The starting design is a nanobody modelled against a DUF7660 domain-containing protein from Pseudomonadota.

Target sequence: MNLEEKAEAISTREDLASFVDELKNDLIQNPGDWENPDLERFLDAISAWTFSMENLYKNLGRETPVQPSWKAFAEILLAAKVYE

Starting nanobody: DVQLVESGGGLVQPGGSLRLSCAASGFTSRLGLMGWFRQAPGKEREFIGAIDKIIRETYYAISERGRFTISRDNSKNTLYLQMNSLRPEDTAVYYCAARRAKRDHSLDPDSMDYWGQGTLVTVSS

All three binding loops meet a largely helical site. In CDR1, Arg30 forms a salt bridge with target Glu35. In CDR2, Ile54 and Ile55 cover a hydrophobic patch that includes target Trp49, Leu56 and Leu60. CDR3 runs along target Tyr83 and Glu84 and sets its His105 beside target Ser52. Residues are numbered sequentially along each chain, not by an antibody scheme. All structures and outcomes here are computed rather than measured, with each substitution judged from a predicted interface.

Round 1 tries S29R + K102G. Binder Ser29 hydrogen-bonds to target Asp33, while Lys102 only grazes target Tyr83. Predicted affinity decreases sharply, and the starting design remains the running best. The variant has no reliable pose, so its contacts cannot explain the loss, and neither substitution can be singled out.

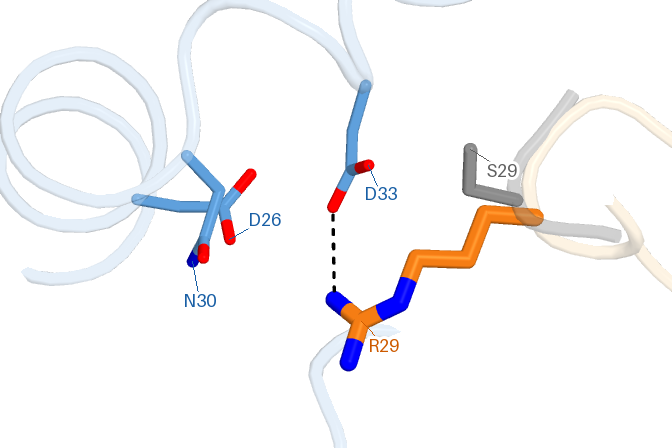
S29R near target Asp26, Asn30 and Asp33, with the old side chain gray, the new one orange and target residues blue. Only one of the repeated predictions is pictured each time, with dashes for its possible hydrogen bonds; the text follows the consensus of the predictions, so the two can differ.

Round 2 makes E57W in CDR2, where the glutamate lies against target Leu60 and forms a salt bridge with Arg62. The modelled interaction gets stronger, and E57W is carried forward. The tryptophan contacts both target residues and hydrogen-bonds to the Leu60 backbone. Its broad ring probably covers this edge of the hydrophobic patch well enough to outweigh the lost charge pair.

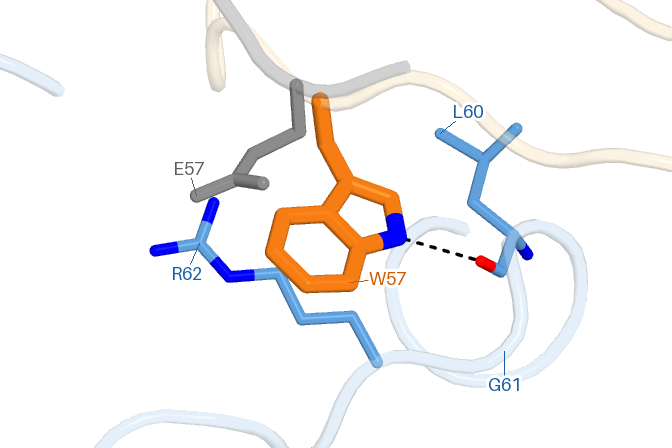
E57W beside target Leu60, Gly61 and Arg62.

Round 3 tests H105F. In the running best, this histidine touches target Trp49, Ser52, Asn55, Leu56 and Tyr83, hydrogen-bonding to Ser52 through its side chain and to Asn59 through its backbone. Predicted affinity decreases, so histidine stays. Phenylalanine still reaches the hydrophobic neighbours but makes neither hydrogen bond, which suggests that the site needs polar atoms as well as a ring.

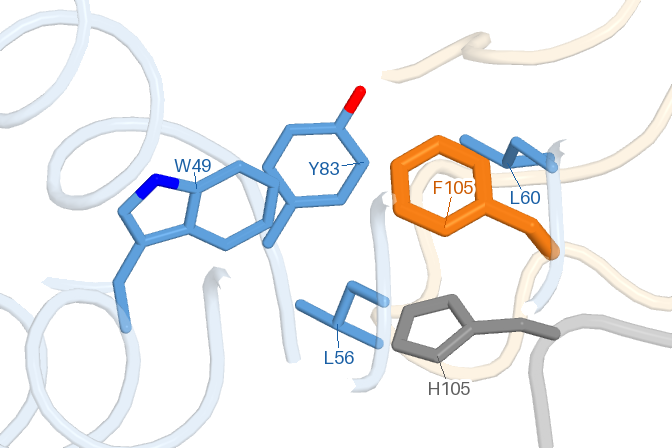
H105F with target Trp49, Leu56, Leu60 and Tyr83, the old binder superimposed on the new pose.

Round 4 combines S29A + R103G. Binder Ser29 hydrogen-bonds to target Asp33, and Arg103 pairs with target Asp44 while touching Tyr83 and Glu84. Predicted affinity increases, and both substitutions join the running best. Ala29 still rests on Asp33, Gly103 makes a backbone hydrogen bond to Tyr83, and binder Lys102 now reaches Glu84. Glycine may let CDR3 settle more comfortably, though the credit cannot be divided between the two changes.

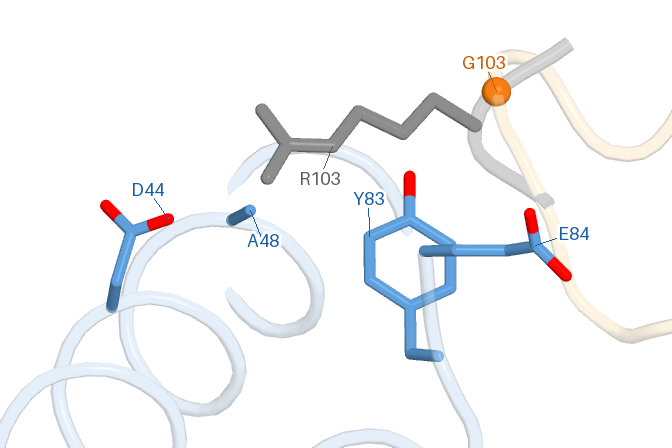
R103G with target Asp44, Ala48, Tyr83 and Glu84.

Round 5 introduces Y59R, replacing a CDR2 tyrosine that leans on target Leu60 and Gly61. The modelled interaction gets weaker, and the change is dropped. Arginine keeps the Leu60 contact and hydrogen-bonds to the backbone of target Asn59, but binder Arg30 loses hydrogen bonds to target Gly32 and Asp33. The flat tyrosine ring may help hold the whole nanobody in position.

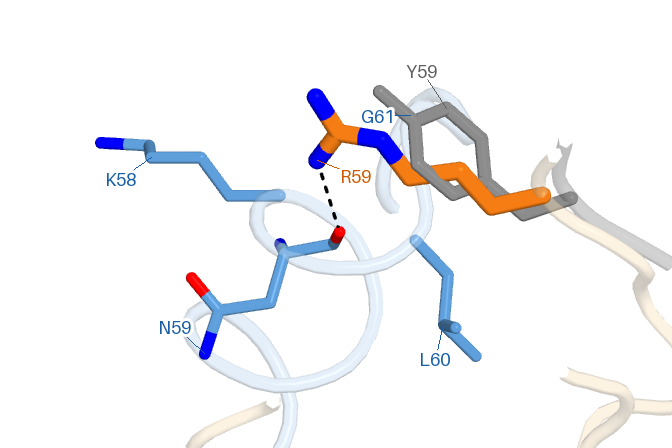
Y59R alongside target Lys58, Asn59, Leu60 and Gly61.

Round 6 applies H105I to the histidine that bonds to target Ser52 and lies against Trp49 and Leu56. The result is a large decrease in predicted affinity, and the running best stands. No dependable pose emerges for inspection. Isoleucine offers neither a ring nor side-chain hydrogen bonding, a plausible reason for a heavier penalty than phenylalanine incurs.

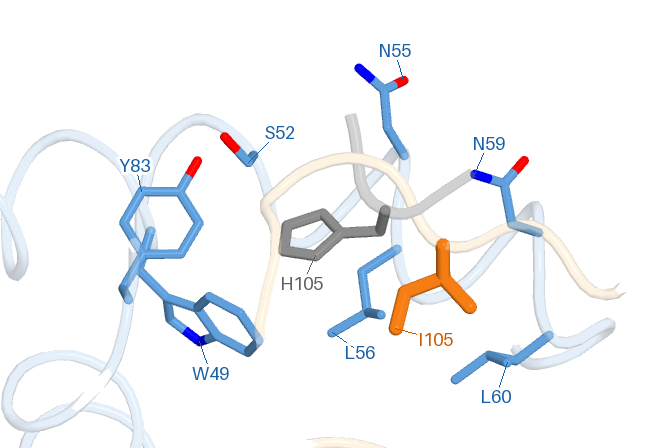
H105I among target residues including Trp49, Ser52, Leu56 and Tyr83.

Round 7 makes I55V. The binder's isoleucine touches target Leu56, Tyr57, Leu60 and Glu75, and its backbone hydrogen-bonds to Arg62. Predicted affinity decreases, and isoleucine is retained. Of those partners, valine keeps only Leu56. Although just one carbon smaller, it appears too short to span the patch.

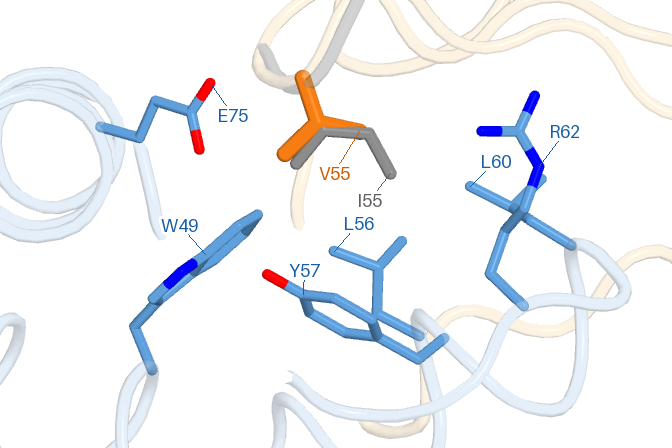
I55V with target residues including Leu56, Tyr57, Leu60 and Glu75.

Round 8 tries D52F at a CDR2 aspartate lying against target Leu56 and Leu60. The modelled interaction weakens, leaving the running best unchanged. Phenylalanine touches the same leucines, but binder Ile55 loses its hold on target Tyr57 and Arg62. Even beside hydrophobic partners, a bulky ring may do more to displace a neighbour than to improve packing.

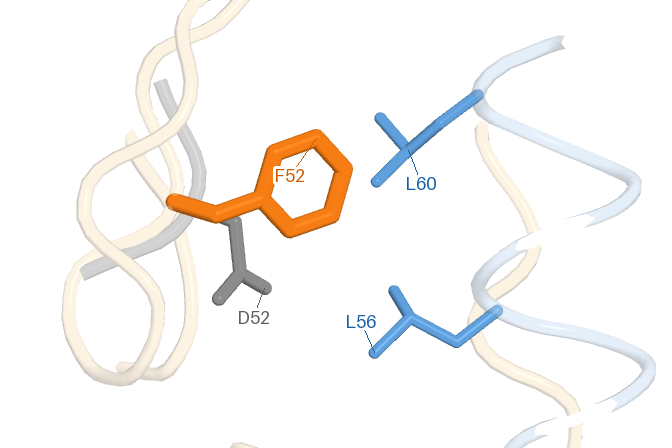
D52F next to target Leu56 and Leu60.

Round 9 tests G103Q, at the glycine whose backbone hydrogen-bonds to target Tyr83. Predicted affinity goes down, so glycine stays. Glutamine touches Tyr83 without that bond, while binder Lys102 parts from target Glu84 and binder Asp104 loses its backbone bond to target Asn59. This supports the idea that the loop fits best with no side chain here.

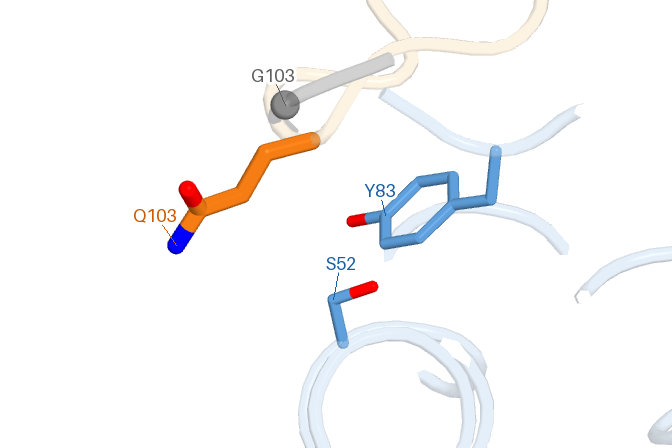
G103Q near target Ser52 and Tyr83.

Round 10 pairs R30I + D52L. Binder Arg30 has its salt bridge to target Glu35 and hydrogen bonds to the backbone of Gly32, Asp33 and Trp34. Binder Asp52 touches target Leu56 and Leu60. The modelled interaction gets much weaker, and neither change is kept. Ile30 only brushes target Glu35 and Val82, whereas Leu52 keeps the aspartate's partners. Losing the arginine's polar network is a likely cause, but binder Ile55 also loses contacts, and D52L may contribute.

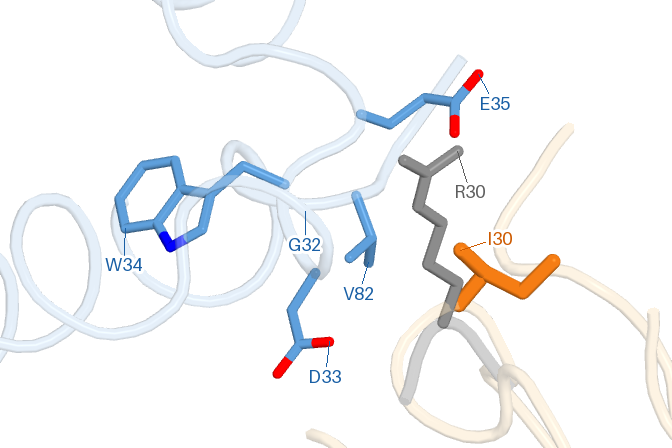
R30I with target Gly32, Asp33, Trp34, Glu35 and Val82.

Round 11 makes W57E + H105Y. The tryptophan covers target Leu60 and Arg62, and the histidine bonds to target Ser52 and Asn59. Predicted affinity falls steeply, and the pair is discarded. Glu57 regains the Arg62 salt bridge but leaves Leu60, while Tyr105 touches target Trp49 and Leu56 without the histidine's hydrogen bonds. Earlier single substitutions suggest that both changes cost something, though their shares are unknown.

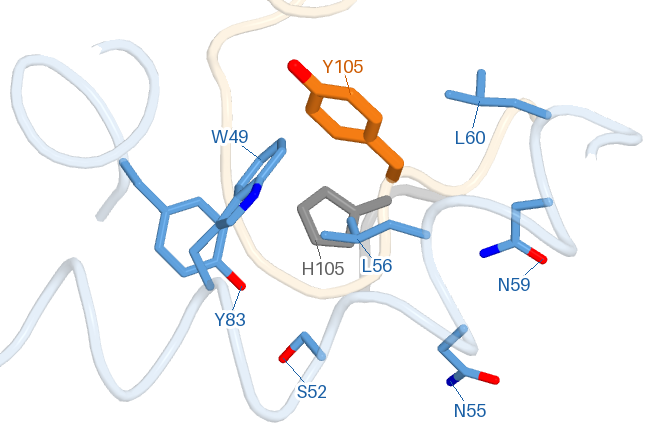
H105Y among target residues including Trp49, Ser52, Leu56 and Asn59.

Round 12 tries A29S + K102T. Binder Ala29 rests on target Asp33, and Lys102 on target Glu84. A far weaker modelled interaction leaves the running best in place. The variant cannot be positioned with confidence. Because earlier designs accommodate Ser29, suspicion falls on K102T, although this round does not isolate it.

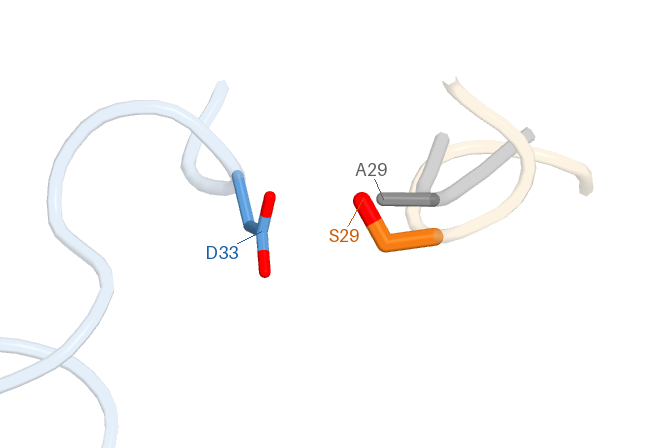
A29S beside target Asp33.

Round 13 combines A29Y + I55Y, changing the alanine on target Asp33 and the isoleucine on target Leu56, Tyr57, Leu60 and Glu75. Predicted affinity decreases greatly, and both are dropped. Tyr29 still touches Asp33, but binder Phe27 and Arg30 lose their contacts with it. Tyr55 gains target Trp49 while giving up Leu60 and the backbone bond to Arg62. Either large ring, or both, could be crowding its loop.

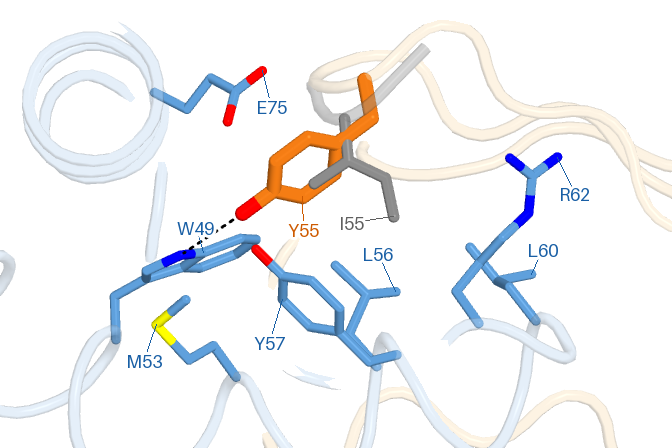
I55Y with target residues including Trp49, Leu56, Tyr57 and Glu75.

Round 14 introduces D104G at a CDR3 aspartate whose backbone hydrogen-bonds to target Asn59. The modelled interaction becomes much weaker, so aspartate is retained. Glycine keeps that bond, and although binder Ile55 loses its bond to target Arg62, the contacts do not readily explain so large an effect. The aspartate may help maintain the loop's shape.

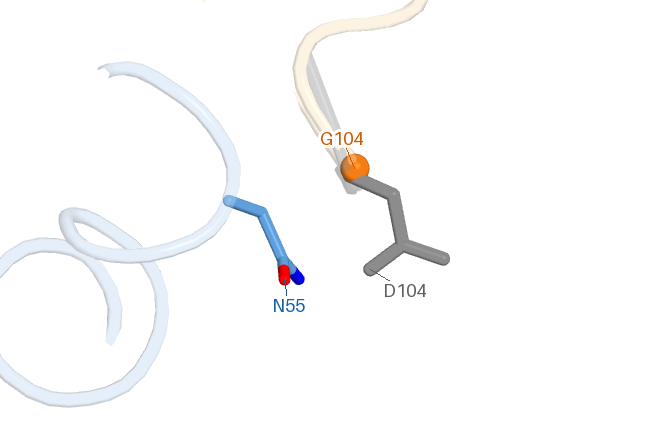
D104G near target Asn55.

Round 15 tests K53L, replacing a CDR2 lysine that forms a salt bridge with target Glu4. Predicted affinity increases, and this variant becomes the running best. Leucine hardly reaches Glu4, but its neighbours shift: Ile54 gains target Leu78, and Trp57 gains target Leu56 and Tyr57, while binder Asp52 and Ile55 give up some contacts. The benefit seems indirect, perhaps because CDR2 sits better on the hydrophobic patch once released from the salt bridge.

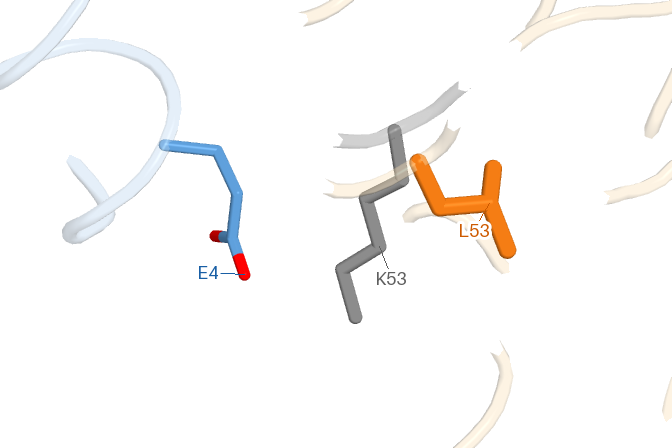
K53L beside target Glu4.

Round 16 makes K102N at the CDR3 lysine lying against target Glu84. Predicted affinity drops sharply, and lysine stays. Asparagine leaves Glu84 and makes only glancing contact with target Trp49 and Tyr83. A long, positive side chain probably suits this acidic end of the target, consistent with the losses in the paired variants carrying glycine or threonine here.

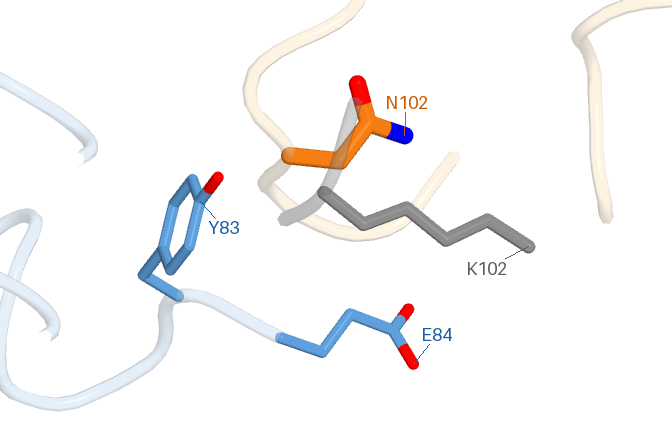
K102N near target Tyr83 and Glu84.

The best design overall carries S29A + K53L + E57W + R103G. Its interface is confidently modelled, and its predicted affinity is far higher than that of the starting design.

Final nanobody: DVQLVESGGGLVQPGGSLRLSCAASGFTARLGLMGWFRQAPGKEREFIGAIDLIIRWTYYAISERGRFTISRDNSKNTLYLQMNSLRPEDTAVYYCAARRAKGDHSLDPDSMDYWGQGTLVTVSS

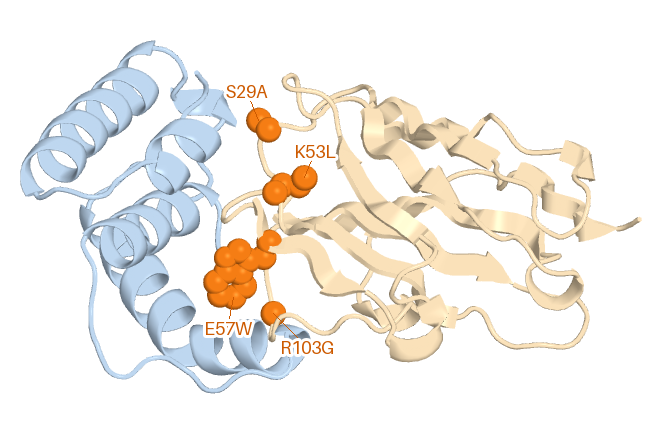
The whole final complex, with the target pale blue, the binder pale orange and side chains that differ from the start as orange spheres.

Against this target, the predictions favor a hydrophobic CDR2 supported by polar anchors in the other loops. Binder Ile54 covers target Trp49, Leu78, Ala79 and Val82, while Ile55, Trp57 and Tyr59 spread across the surface around target Leu56 and Leu60. Binder position 55 does better with isoleucine's reach than with valine's, positions 57 and 59 prefer aromatic rings to the charged residues tried, and position 53 prefers leucine to lysine.

In CDR1, the favored design has a small residue at 29 beside Arg30, which grips target Glu35 and the adjoining backbone. In CDR3, the predictions favor Lys102 near target Glu84, glycine at 103, aspartate at 104 and a histidine at 105 that can both fill its site and hydrogen-bond to target Ser52. They argue against hydrophobic replacements for His105, a shorter neutral residue at 102, glycine at 104 and a bulky ring at 52. On the less direct evidence of paired substitutions, they also discourage removing Arg30 or placing large side chains at 29 and 55.